Designing a minibinder for a Flavobacteriales ricin B lectin domain protein

The target is a ricin B lectin domain-containing protein from a Flavobacteriales bacterium, possibly just one domain of it: MYRKALFGLILLAGFGTSAAIAQCKSLAKTSCVPSLGDYLPNGRLYQSVVEKGTSGELHMVLNGGQHYRIITCADEKLGATEWVLKDANGKVLFDNREHNMAQVWDIEVSTTQEFVMELEVGEKRGVGRGCSCVLVGYKRSPLDQLSE

The starting binder has 94 residues: GLSFSPDNSKSLRFKSPNLIKADAFKFAEKLKAKGFTVEVFKYDDENDDLYGLELIQVKKEDKKKKTLTTIWFVIDKNDKVIAISITETPKLVQ

Predicted complex (target, then binder):
């Protein structure tokens, strides 16, 4: 068994391994950002490497009088993300399970307030590890458009 | 009030096309000549979560069809286009 040939094959496999290691850094760029449509990036991006079935919680303050797009992305092997949006008192405002597991949802915020987003990435009994991302986009207000 | 709506958009996406930054800007300039608006977002502040990206949003409304066409070019710090999306979105719901 030729050890130098095995190291050559490992270097070629290392090229593929390097792509897997960079996957979380690229998912937001290749999957979440393209989902912005006519919304603009607001500079907020939440990303983490997670195990399938991981639950998490995000706290965000959204400005009143604004329209937002909430974008969730995960590596395909993790499956769809379940997520719920709550107010600061824990009242459920949106549950994507009631909307065909929507990974993108548009909201209109009337009053500046804190929201809690609870997520579960894939099924708890599943196996896999990958990147999970949340990107929040916004629309310019009509007053900003009038000012040019 | 908080309101929610589904996105009725139709999208086509390209991941890691064989294009560079210059190609994306050339394409955007051709579309600008056809009445599209072009907006560029460059994230060179290390405190931005999108640091290292340059994004081009190209969009045009078709008032007859009542749709908005939006194109995104996602460009990384190495001047490679790493994603393109083309989205057609209904503008009027009557």

The site has two main parts. The binder's first strand pairs with the target strand around D106 and E108, beside the target's hydrophobic L93, F94, W105 and I107. Other binder strands cover the target's helix at K29 and T30 and the loop running on to L45.

All structures and binding effects here are computed, not measured. Each variant is compared with the template, the best design up to that point.

What does Q57H do in the binder's fourth strand?

Result: Predicted binding is essentially unchanged, and the template stays. Histidine keeps glutamine's hydrogen bond to the backbone of target G37 and adds packing on target D38, while binder Y43 loses contact with target P41.

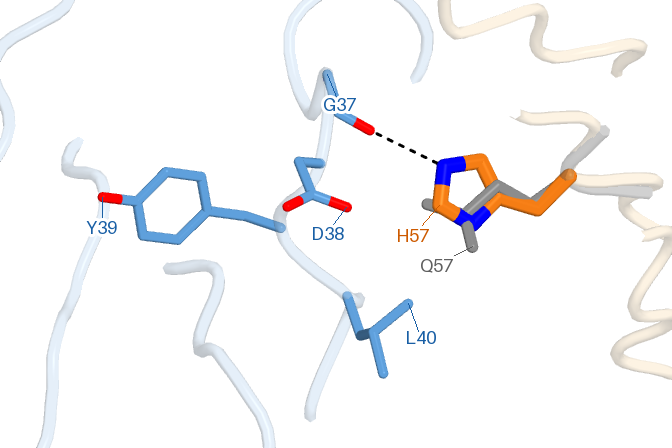
Q57H near target G37 and D38, with the old side chain gray, the new one orange and target residues blue. Only one of the repeated predictions is pictured each time, with dashes for its possible hydrogen bonds; some don't hold up in repeat predictions, and the text doesn't count them.

How does S85I fare in the sixth strand?

Result: It is a large predicted loss and is dropped. Serine packs on target P34 and hydrogen-bonds to its backbone, whereas the variant cannot be placed reliably on the target. Isoleucine has no hydroxyl for that bond and may also be too bulky.

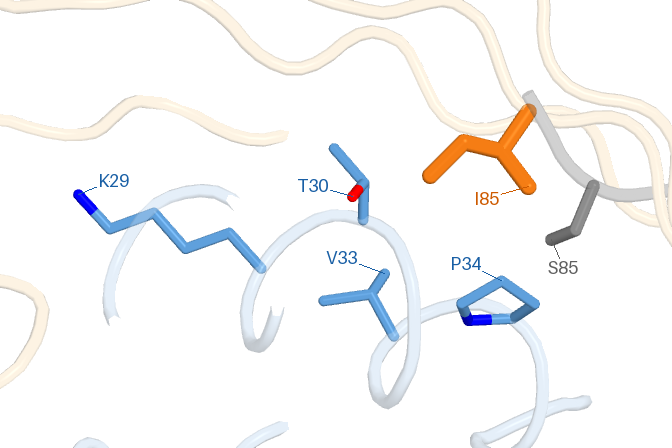
S85I near target V33 and P34.

What about T70E in the fifth strand?

Result: The swap is computed to be strongly unfavorable and is not kept. Threonine rests against target G37; with glutamate, no dependable complex emerges. A longer, negative side chain probably suits this spot poorly, since target D38 is next door.

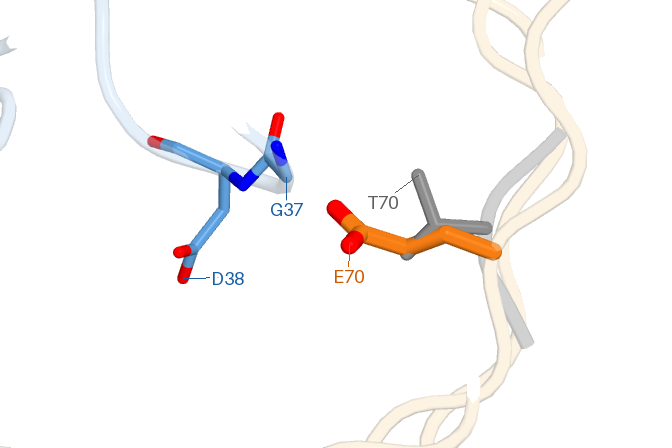
T70E beside target G37 and D38.

What happens with S3K, Y43L, L55S and I82H together?

Result: A large predicted loss rules the set out. In the template, binder S3 hydrogen-bonds to target E108, while Y43, L55 and I82 pack on target P41, V33 and the K29/T30 pair, respectively. Thinning that nonpolar cover could be costly, but the variant's binding mode is uncertain and no single swap can be blamed.

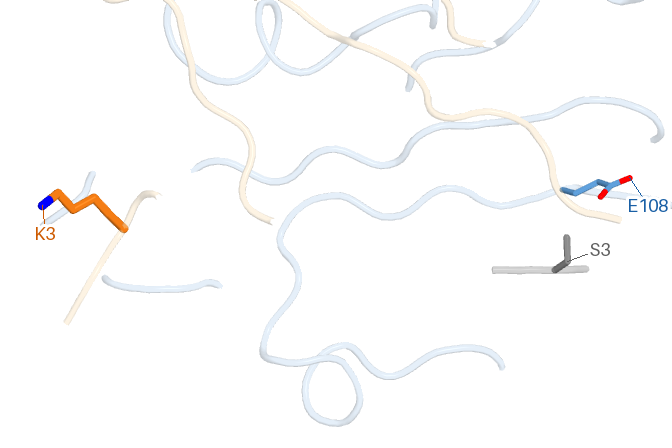
S3K near target E108, with the variant laid onto the template's pose.

How does F4I affect the first strand?

Result: It is computed to be about neutral, so the template stands. Phenylalanine touches target L85, L93, F94, W105 and I107. Isoleucine retains only W105, and binder S3 loses its backbone pairing with target E108. The contacts do not explain why this costs so little.

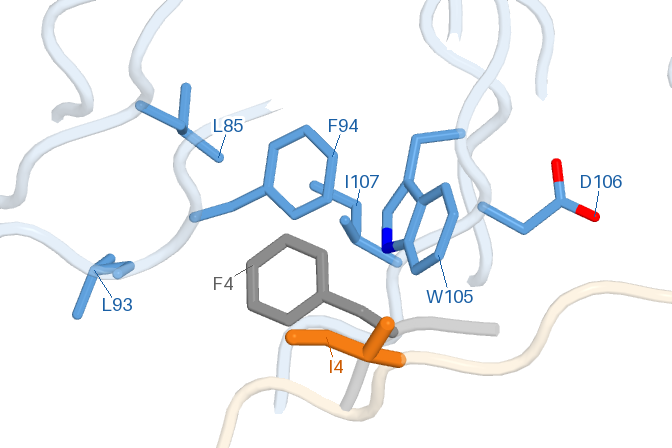
F4I among target L93, F94, W105 and I107.

And F4I combined with E39P, F41M and Y43H?

Result: This combination is computed to be highly unfavorable and is discarded. No reliable pose shows what replaces binder E39's salt bridge to target R140, or the packing of binder F41 and Y43 on target L40 and P41. F4I alone is tolerated, so suspicion falls on the third-strand swaps, where proline could disrupt the sheet.

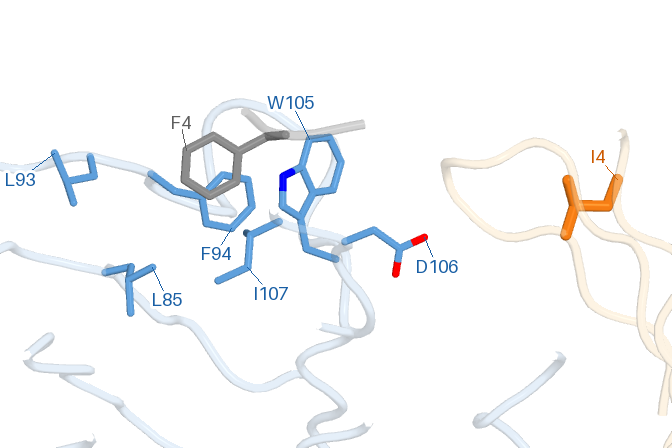
F4I near target F94 and W105, with the variant overlaid on the template's pose.

What comes of F41L, Y43R, D49N and L53F?

Result: The predicted loss is large, and none is carried forward. Binder F41 and Y43 again give up their rings. Binder D49, which hydrogen-bonds to the backbone of target L45, also changes, as does L53, which lies against target K29. The variant has no trustworthy placement, so the cause stays open.

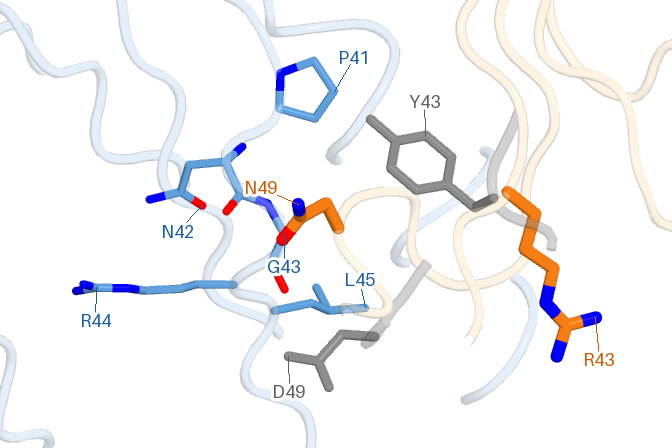
D49N and Y43R near target P41, R44 and L45, with the variant laid onto the template's pose.

What does R13I do in the second strand?

Result: It brings a predicted gain and becomes the template. Arginine hydrogen-bonds to target S35 and the S31 backbone, and packs on P34 and S35. Isoleucine keeps just the P34 contact. A compact nonpolar group may cover that proline at less cost than a flexible, charged one, and isoleucine also suits strands.

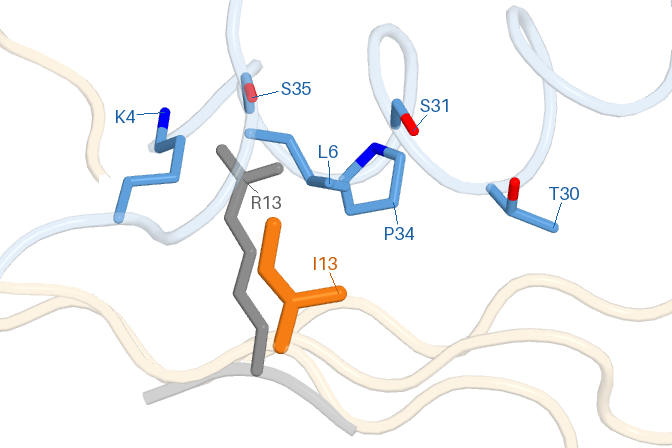
R13I near target S31, P34 and S35.

How does T70V fare in the fifth strand?

Result: This swap is computed to be favorable and joins the template. Valine keeps threonine's packing on target G37 and also touches D38 in this model. It has nearly the same shape, with a methyl replacing the hydroxyl. Taken with T70E, this suggests a preference for a small nonpolar side chain.

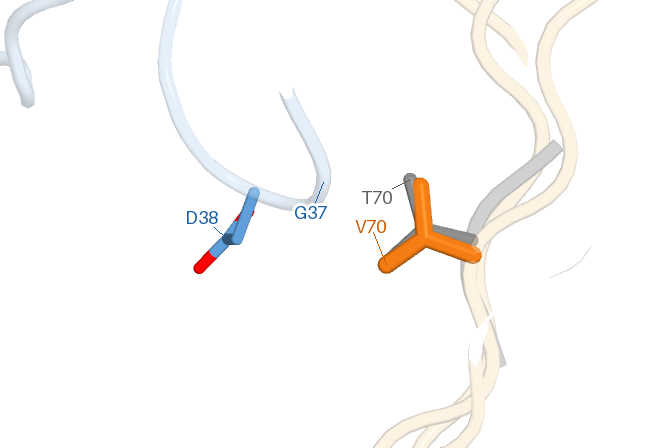
T70V beside target G37 and D38.

What about Q57R in the fourth strand?

Result: The prediction barely moves, and glutamine stays. Arginine trades the hydrogen bond to target G37's backbone for one to D38's, and forms a salt bridge with D38. It also approaches the positive target R140, which may offset that attraction.

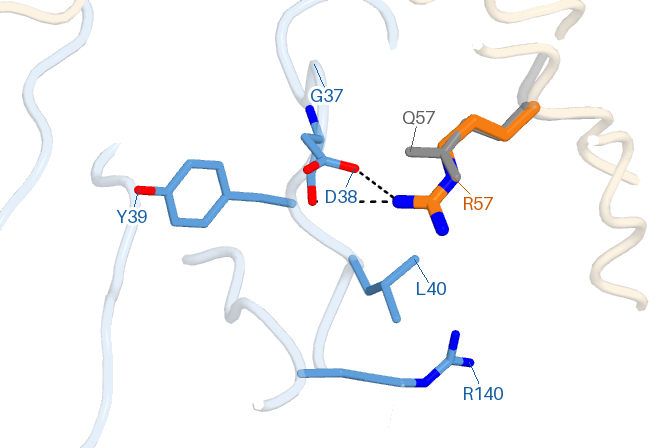
Q57R near target G37, D38 and R140.

What happens when F4L, D7S, Q57R and T87S come together?

Result: The set gives a predicted gain, and all four swaps enter the template. Binder L4 keeps only target F94 from phenylalanine's broad patch. In the following loop, S7 packs on target W105, giving up aspartate's salt bridge to target R69 but also its closeness to the negative target D106. Binder R57 again pairs with target D38, and S87 grazes target G37, where threonine had no steady contact. Relief of charge repulsion may help, but no swap can be credited individually, and Q57R alone is neutral.

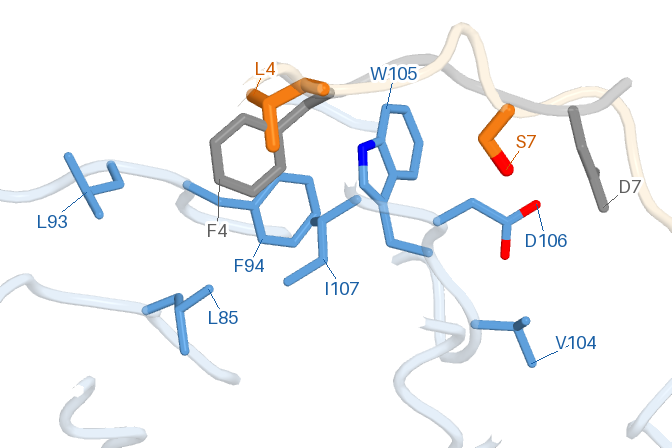
F4L and D7S near target F94, W105 and D106.

How does S9T affect the loop after the first strand?

Result: It is computed to be unfavorable, so serine remains. Serine hydrogen-bonds to target R69, which threonine hardly reaches. Binder G1 and V74 also lose contacts with target T111 and P34, respectively. The added methyl may shift the loop or turn the hydroxyl away.

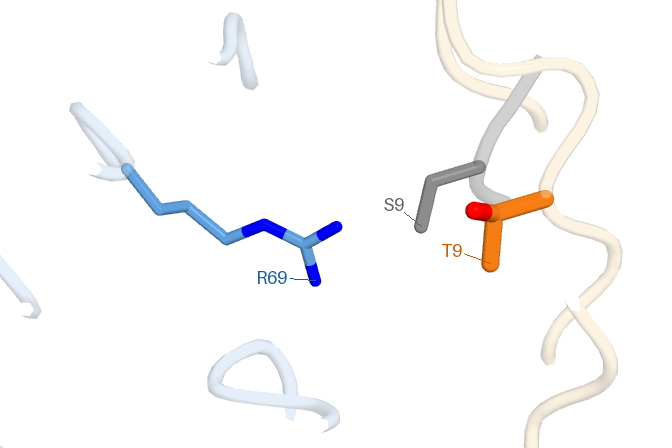
S9T beside target R69.

What does S16N do in the loop after the second strand?

Result: No real change is predicted, and the swap is not adopted. Neither residue makes steady contact with the target, which probably explains the indifference.

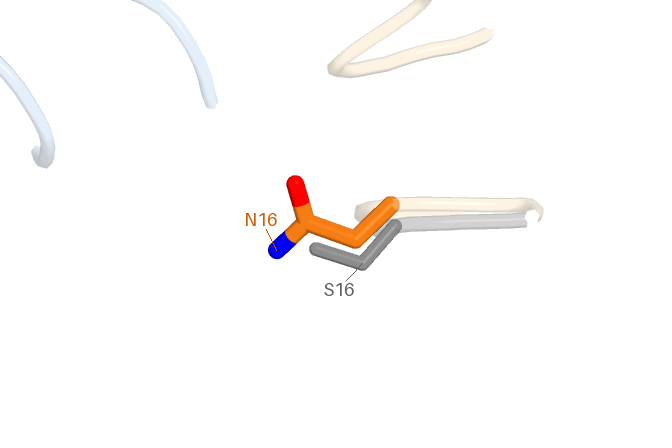
S16N, with no target residue close enough to be drawn.

How do L4W, Y43V, L55F and V70P fare together?

Result: They produce a large predicted loss and are dropped. Binder W4 moves from target F94 to W105 and I107, and F55 extends beyond target V33 to L36 and P41. Meanwhile, binder V43 only brushes target P41, and P70 leaves target G37 to graze D38. Binder D49 also loses its hydrogen bond to target L45. The larger rings do not rescue the set, and proline may distort the fifth strand, though no swap is isolated.

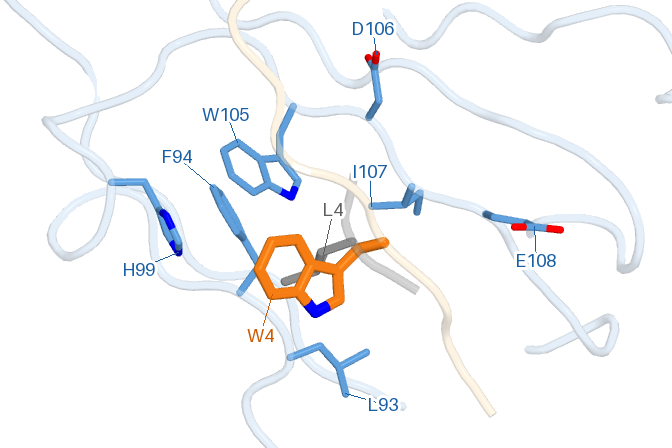
L4W near target F94, W105 and I107.

What about L68E in the fifth strand?

Result: A predicted loss leaves leucine in place. Leucine packs on target D38, whereas glutamate brings a like charge close to it, and binder R57 loses its hydrogen bond to that residue's backbone. As with T70E, repulsion is a likely contributor.

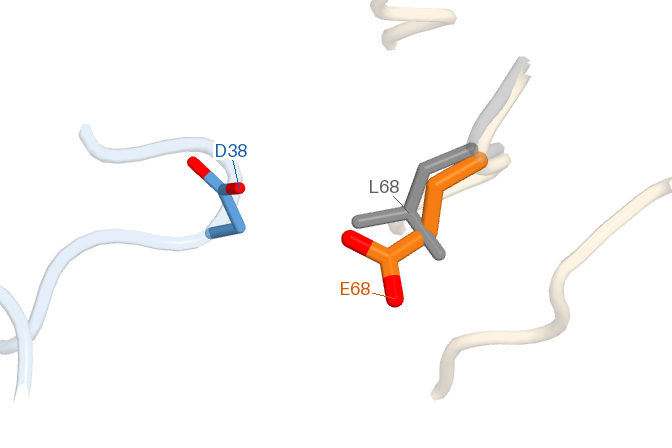
L68E beside target D38.

The best design carries F4L, D7S, R13I, Q57R, T70V and T87S. It has a confidently modelled interface and a large predicted gain over the start: GLSLSPSNSKSLIFKSPNLIKADAFKFAEKLKAKGFTVEVFKYDDENDDLYGLELIRVKKEDKKKKTLTVIWFVIDKNDKVIAISISETPKLVQ

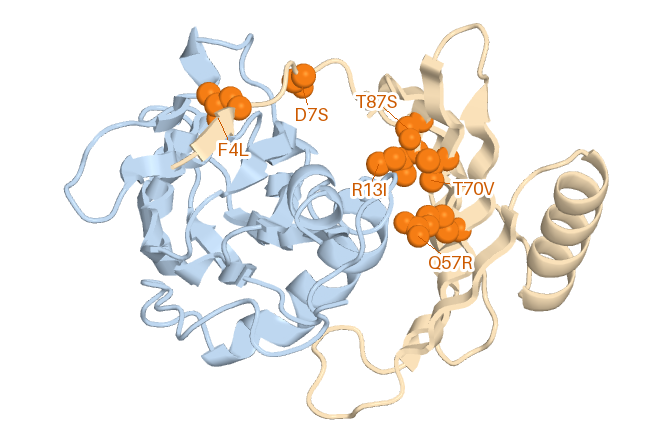
The final complex, with the target pale blue, the binder pale orange and side chains that differ from the start as orange spheres.

What does this target want from a binder? The predicted interface rests partly on backbone pairing by binder G1, S3 and S5 with target S110, E108 and D106. Hydrophobic binder residues at 2 and 4 cover target L93, F94 and I107, although position 4 need not be aromatic.

Along the target loop, the predictions favor compact nonpolar side chains at binder 13 and 70, against target P34 and G37, and leucine over glutamate at 68. Binder F41, Y43, L55 and W72 supply further packing, though none is tested alone. Serine is favored at binder 85 and 9, where it hydrogen-bonds to target P34 and R69. Binder R57 and K59 complement target D38, but arginine at 57 brings no predicted gain by itself. The predictions argue against acidic residues near target D38, branched replacements for those two serines, and changing several packing residues at once.